# Changes to a minibinder against a Verrucomicrobiota thioesterase

A helical glutamate stood out at the binding site of this Verrucomicrobiota thioesterase, set between two arginines and beside a hydrophobic patch and an exposed strand edge. All structures and binding outcomes described here were computed by a structure prediction model, and none was measured in a laboratory.

Target sequence: MFYDTDAAGVVHNIAYLRFIEKNRTLLASELGLNYKEMATSGIYGAVIRIEIDYRRPGLLGDNLKVRGWLDSVKRVKFWCGFEIFRADDNQILVASKQELALVKMPEAKPTRLPPDLKEYIKE

Starting 69-residue minibinder: MERLLKAKAWPEGDLYKIILIVENEKGEKEVRKYEIPLKEFLKSDEPSRYQIKDKNGEPLIGFPPFFLI

Folding the sequences together gives this model.
């Protein structure tokens, strides 16, 4: 069995979440969040809330792309949206909304977000 | 084969709560609910996900082990 598809060639649900996670790391960089620098200070990104809608199945061989954006910021939390779409026809297969925070370890204490983060909110 | 339509996961108290909406083999929608102690994610020493599987043992969804609140 392939981790990314089932026996019928349908993309596995776990694979979509992994694609989003990779995009979220790239998005964090675009937002000016340097994960390497943060980790040296004991600060990590934490995914608090996940919502995922599996609208259409993807098939083995589909050319899938992920786009992600900063949706909103409120106090110590920020919300990101993600879409996985098929490049050939731009059909959206999966949509997700995720709530994130930056936390200081080992205390697991939410930390202040960069004050300019709101400037990256997608229109 | 069962098909996952929607997943939501969020913290409440000491628990991480998960709701799945699954379409079963008859095409009927089922709501499945799970509650996991938050500290169980903190104890994982492997990069494996917390997996929820269908009745045939096939993964429906896997949540990352680095889930912090």
């Amino acid at each position: 069995m392939f981790y990314d598809t089932d026996a019928a060639g349908v993309v596995h649900n776990i694979a979509y979440l992994r694609f989003i996670e990779k995009n979220r790391t790239l998005l964090a960089s675009e937002l000016g969040l340097n994960y390497k620098e943060m980790a040296t200070s004991g600060i990590y990104g934490a995914v608090i809330r996940i919502e995922i809608d599996y609208r259409r199945p993807g098939l083995l061989g589909d050319n899938l792309k992920v786009r992600g954006w900063l949706d909103s910021v409120k106090r110590v939390k920020f919300w990101c949206g993600f879409e996985i779409f098929r490049a050939d026809d731009n059909q959206i297969l999966v949509a997700s909304k995720q709530e994130l925070a930056l936390v200081k370890m080992p205390e697991a204490k939410p930390t202040r977000l960069p004050p300019d983060l709101k400037e990256y909110i997608k229109e | 084969m069962e098909r996952l339509l929607k997943a939501k996961a969020w913290p409440e108290g000491d628990l991480y709560k998960i709701i799945l909406i699954v379409e079963n083999e008859k095409g009927e929608k089922e709501v499945r609910k799970y509650e996991i102690p938050l500290k169980e994610f903190l104890k994982s020493d492997e990069p494996s996900r917390y997996q929820i599987k269908d009745k045939n043992g096939e993964p429906l969804i896997g949540f990352p082990p680095f889930f912090l609140i």

The glutamate, target E21, formed a salt bridge with binder R49. In the binder's first strand, L5, A7 and A9 made backbone hydrogen bonds with target Y54, I52 and I50, respectively. Each design changed the best binder so far, called the reference, and was compared with it.

## 1. L42M

L42, in the binder's first helix, had no steady contact with the target. With methionine there, the model rated the design more likely to bind, and it became the reference. M42 made no steady contact either, so the contacts did not explain the gain.

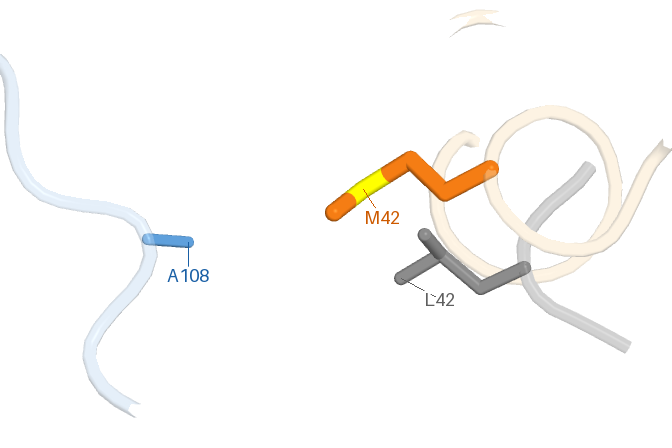
L42M near target A108, with the old side chain in gray, the new one in orange and the target in blue. Throughout, dashed lines are the polar contacts of just the one model drawn; only those that persist from model to model count as bonds in the text.

## 2. L4I, S48L, R49L and P64T

Binder L4, in the first strand, lay against target N13 and Y54. Among the binder's loop residues, S48 had no steady partner, R49 paired with target E21 near target R18, and P64 rested on target L17, E21 and I50.

By the model, this design was far less likely to bind, and it was discarded. It could not be placed confidently on the target, and no single change could be blamed.

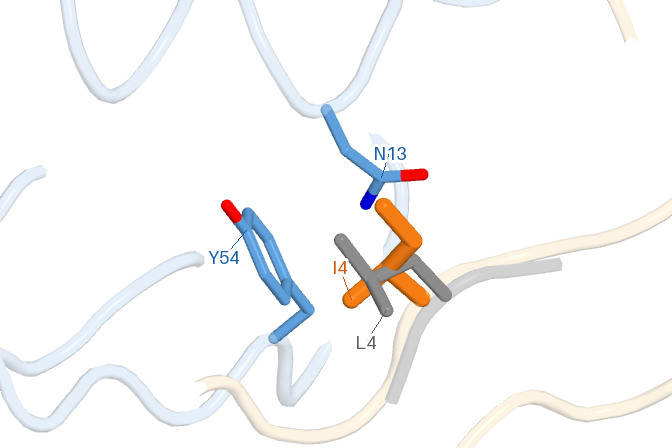
L4I with target N13 and Y54.

## 3. L60N

L60, in the binder's fifth strand, hydrogen-bonded through its backbone to target N13. Asparagine made binding less likely in the model and was not kept.

N60 hydrogen-bonded to target N13 and to the backbone of target I14. Packing shifted elsewhere, with some gains but with losses at binder P64, F66 and L68, which may have outweighed the added polar contact.

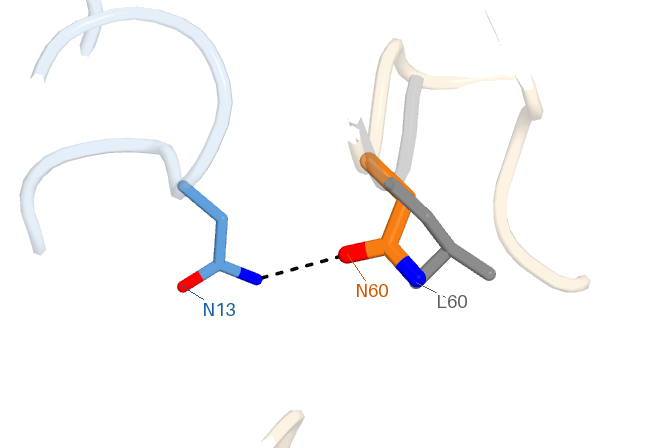
L60N with target N13.

## 4. L5E, K6Y, I61L and F66M

In the binder's strands, L5 paired with the backbone of target Y54, K6 formed a salt bridge with target D53, and I61 touched target L17. Binder loop residue F66 covered target A46, V47 and I48, bonding to the valine's backbone.

The model judged binding far less likely, and the reference stood. No reliable pose emerged. Losing a salt bridge and an aromatic ring could have contributed, but their effects were not separated.

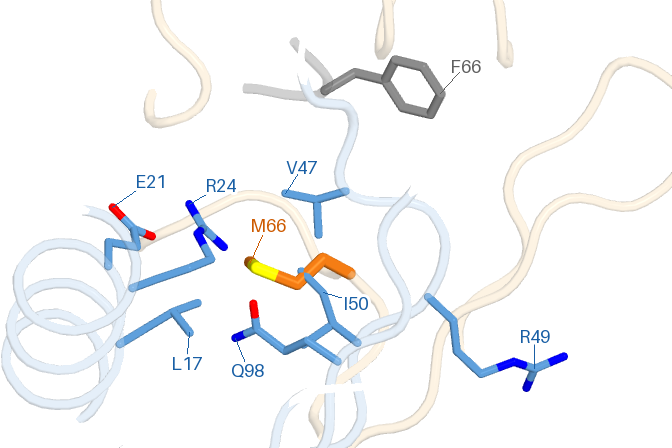
F66M, laid onto the earlier pose, with target L17, E21, R24, V47, R49, I50 and Q98.

## 5. A9L

Binder A9, in the first strand, shared a backbone hydrogen bond with target I50. The leucine design was less likely to bind, by the model, and was set aside.

L9 kept the bond and added packing against target I50, but binder R49 and P64 both lost contact with target E21. The larger side chain may have crowded the neighbouring loop.

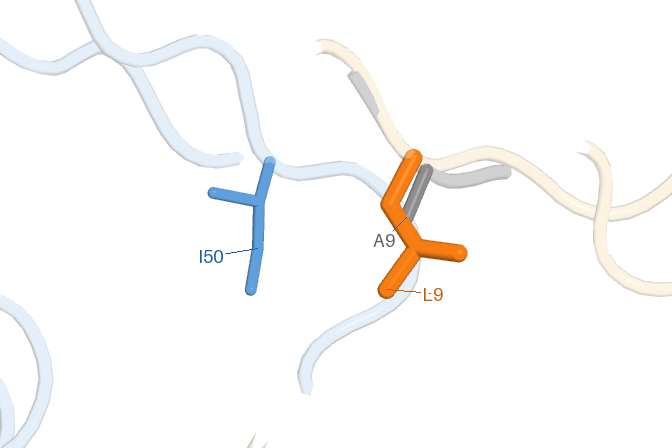
A9L with target I50.

## 6. L4Q, A7V, P11W and F67Q

Along the binder's first strand, L4 touched target N13 and Y54, A7 paired with target I52, and P11 met target I48. Binder loop residue F67 lay on target A46, V103 and M105.

Binding became far less likely in the model, so none of the changes was retained. V7 preserved its pairing and W11 added a backbone bond to target I48, but Q4 touched only target Y54 and Q67 had no steady partner. The salt bridge to target E21 also disappeared. Lost hydrophobic packing was plausibly part of the cost.

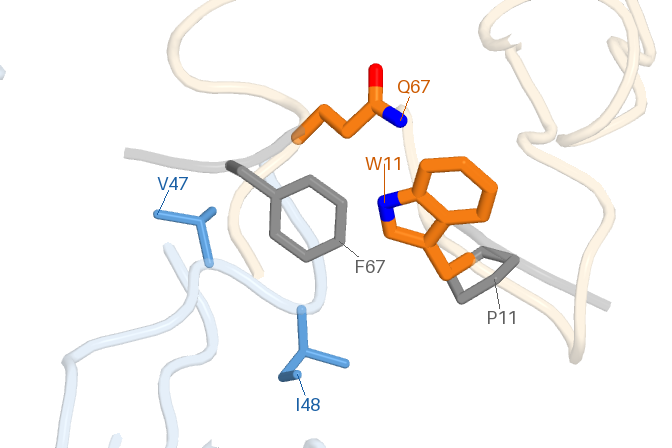
F67Q and P11W with target V47 and I48, the old binder laid onto the new pose.

## 7. F67S

This change removed the binder loop's aromatic ring from target A46, V103 and M105. The model found the design less likely to bind, and F67 stayed.

S67 only grazed target E21. The salt bridge to that glutamate was lost, as was the backbone bond between binder F66 and target V47. A small polar side chain probably could not anchor the loop on this nonpolar surface.

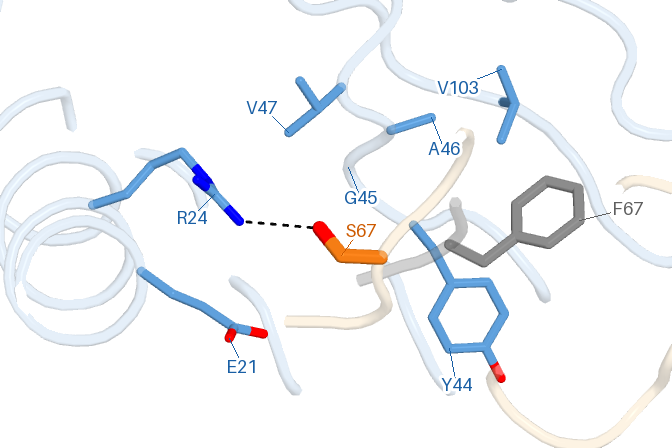
F67S with target E21, R24, Y44, G45, A46, V47 and V103.

## 8. A9I, R49N, P59M and P64N

Binder strand residue A9 paired with target I50. In the binder's loops, R49 bridged to target E21, P59 touched target I14, and P64 sat against target L17, E21 and I50.

The combination was far less likely to bind, according to the model, and was dropped. I9 kept the pairing and packed against target I50, while M59 still met target I14. However, N49 had no steady contact, N64 merely brushed target E21, and binder F66 left target V47. Disturbed loop contacts may have driven the decline.

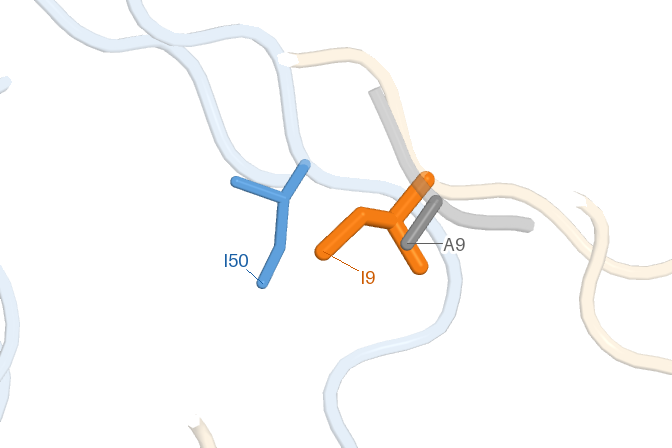
A9I with target I50.

## 9. L60Q

Glutamine replaced binder L60, whose backbone bonded to target N13. The model rated binding less likely, leaving the reference in place.

Q60 retained that bond, yet binder P64, F66 and F67 each lost some packing. As both asparagine and glutamine had fared worse, leucine's hydrophobic side chain may have supported the binder's own structure near this loop.

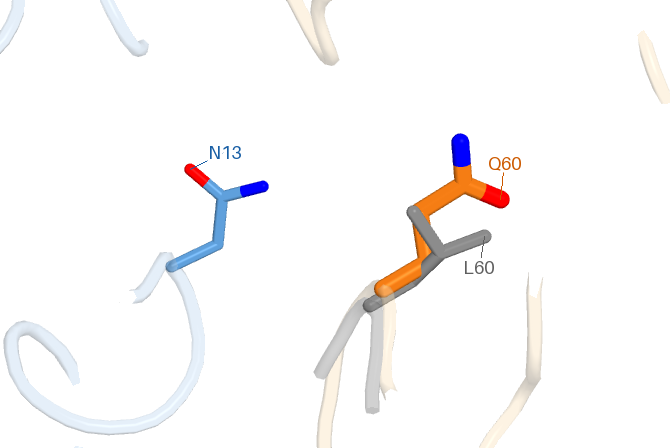
L60Q with target N13.

## 10. P11I, E46D, L68I and I69Q

Binder strand residue P11 touched target I48. In the binder's loops, E46 lay near the like charge of target E21, L68 packed against target G45 and V47 with a backbone bond to the glycine, and I69 had no steady partner.

By the model, this design was more likely to bind, and all four changes entered the reference. I68 kept the leucine's contacts and also reached target R24 and Y35. I11 still met target I48, while D46 and Q69 made no steady contact. Broader packing and reduced repulsion were both plausible reasons, though neither was isolated.

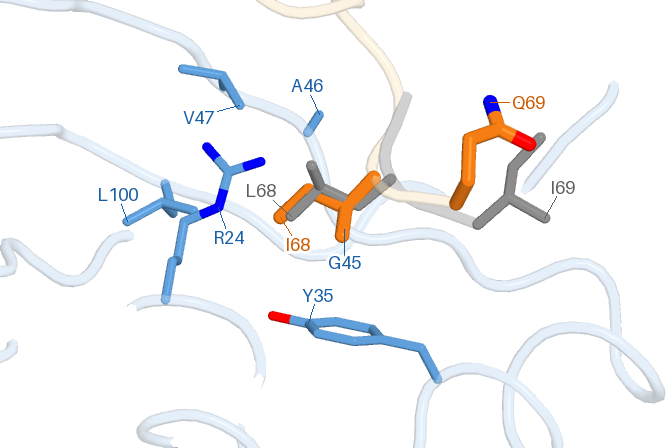
L68I and I69Q with target R24, Y35, G45, A46, V47 and L100.

## 11. F67L

Binder loop residue F67 now rested on target Y44, A46, V103 and M105. With leucine, the design was about as likely to bind in the model, and the reference was unchanged.

L67 held on to target A46 and M105. Set beside the serine result, this suggested that hydrophobic bulk mattered more here than aromaticity.

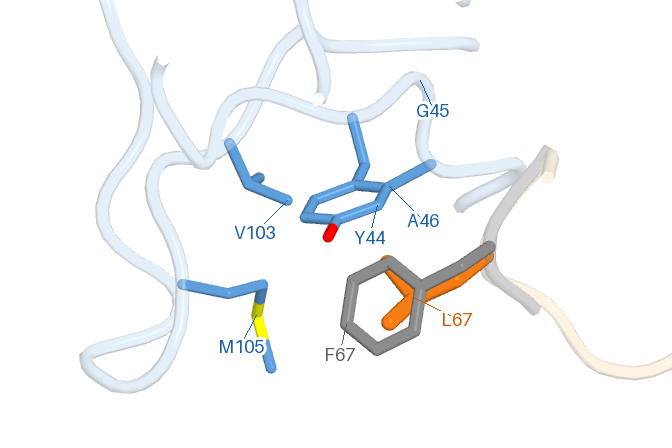
F67L with target Y44, G45, A46, V103 and M105.

## 12. A9D

Aspartate replaced binder A9, the strand partner of target I50. The model made this design far less likely to bind, and it was rejected. Its placement on the target was uncertain. A charge beside the hydrophobic target I50 would probably have been costly to bury.

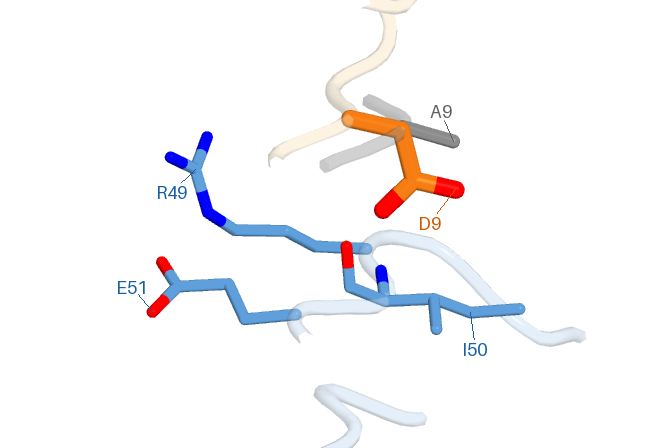
A9D, laid onto the earlier pose, with target R49, I50 and E51.

## 13. P47E

P47 sat in a binder loop without steady target contact. Glutamate made binding more likely, by the model, and was carried forward.

E47 had no steady contact either, but its neighbour D46 gained a salt bridge and a backbone hydrogen bond to target R18. Removing proline may have freed the loop to make them, apparently offsetting the approach of D46 to target E21 and some lost packing at binder L4 and F67.

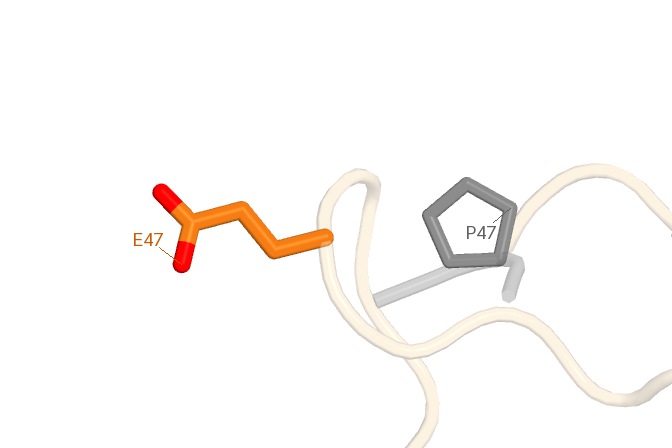
P47E, the old binder laid onto the new pose, with no target residue close enough to be drawn.

## 14. L4S, L60W, P64N and F67W

In the binder's strands, L4 touched target Y54 and L60 only brushed target N13. In its terminal loop, P64 met target L17, E21 and I50, and F67 met target Y44 and M105.

The model rated the design far less likely to bind, and it was not adopted. The pose shifted, with W67 lodged among target R24, A28, L33, G45, F78 and L100. S4 hydrogen-bonded to target N13, but W60 and N64 made only glancing contacts, and binder D46 lost target R18. The tryptophan's extensive packing apparently did not compensate for the rearrangement.

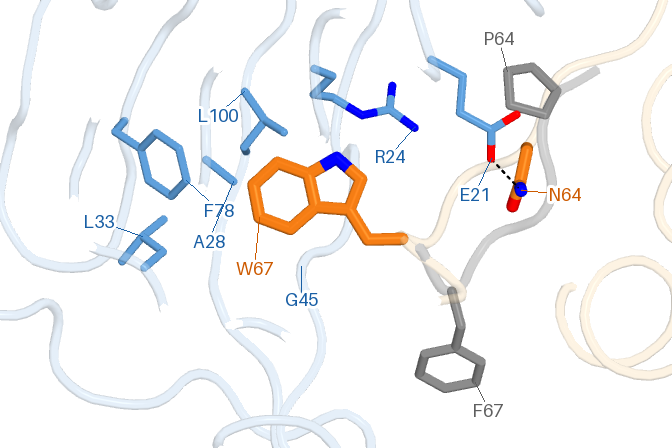
F67W and P64N with target E21, R24, A28, L33, G45, F78 and L100, the old binder laid onto the new pose.

## 15. A9P

Proline took the place of binder A9, which bonded to the backbone of target I50. Binding was far less likely by the model, and alanine remained. No dependable pose was found. Proline lacks an amide hydrogen and restricts the backbone, so it probably disrupted the strand pairing.

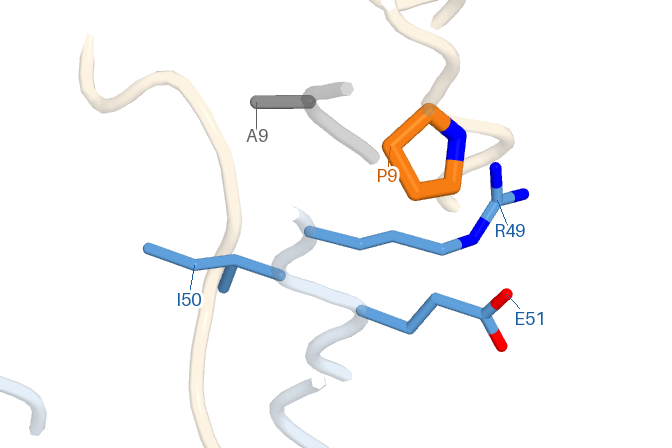
A9P, laid onto the earlier pose, with target R49, I50 and E51.

## 16. R49D

Binder loop residue R49 bridged to target E21 while lying against the like-charged target R18. Reversing its charge left the design far less likely to bind in the model, so arginine was kept.

D49 formed a salt bridge with target R18, but binder D46 lost its own, and the bridge to target E21 was gone. The two aspartates may have competed for one arginine while making the loop too acidic for this helix.

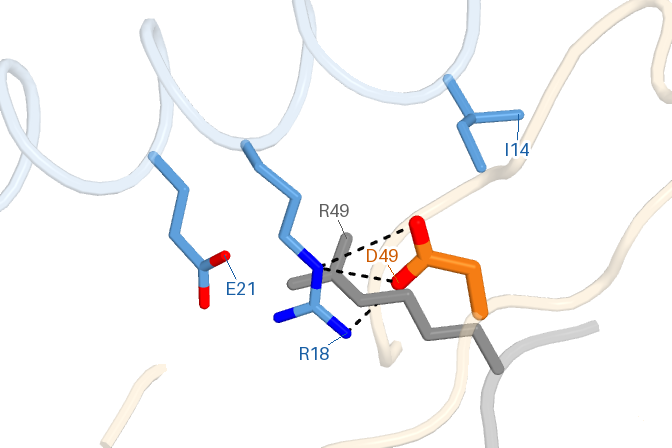
Binder R49D with target I14, R18 and E21.

## 17. K8F

K8, in the binder's first strand, lay against target E51 and near the like charge of target R49. The model found the phenylalanine design about equally likely to bind, and the reference stood.

F8 still touched target E51 and removed the repulsion, but binder K6 lost its salt bridge to target D53. These effects may have cancelled.

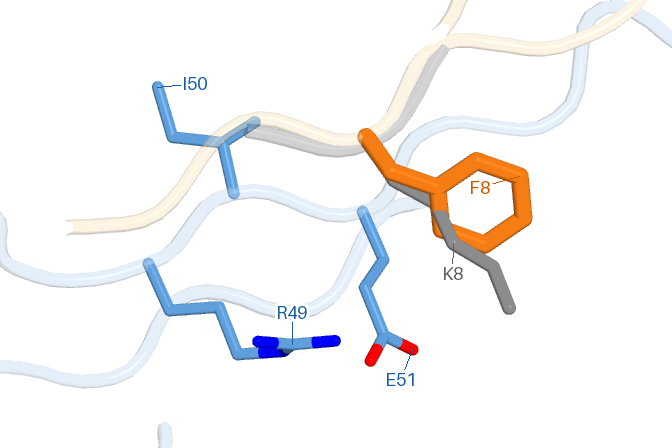
K8F with target R49, I50 and E51.

## The best design and what the predictions favored

Design 13 was the best overall, carrying P11I, L42M, E46D, P47E, L68I and I69Q. By the model, it was far more likely to bind than the starting binder, and its interface was predicted with confidence.

Final sequence: MERLLKAKAWIEGDLYKIILIVENEKGEKEVRKYEIPLKEFMKSDDESRYQIKDKNGEPLIGFPPFFIQ

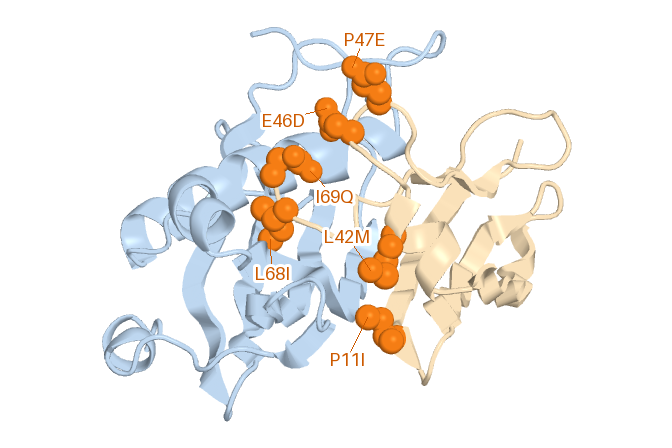
The whole final complex, with the target in pale blue, the binder in pale orange and side chains that differ from the start as orange spheres.

The predictions favored a binder strand paired through positions 5, 7 and 9 with target Y54, I52 and I50. Position 9 did best as a small alanine, ahead of leucine and far ahead of aspartate or proline, whereas position 8 accepted lysine or phenylalanine.

They also favored a hydrophobic terminal loop. Binder position 67 suited phenylalanine or leucine against target M105, and I68 reached target R24 and Y35. Binder P64 lay on target L17, E21 and I50, and binder F66 on target A46 to I48, although positions 64, 66 and 68 were never changed alone.

At the target helix, the preferred arrangement paired binder R49 with target E21 and binder D46 with target R18, with glutamate in place of proline at binder position 47. The predictions argued against an acid at binder position 49, polar amides at 60 and a small polar residue at 67, and against gaining a local contact at the expense of these loop interactions.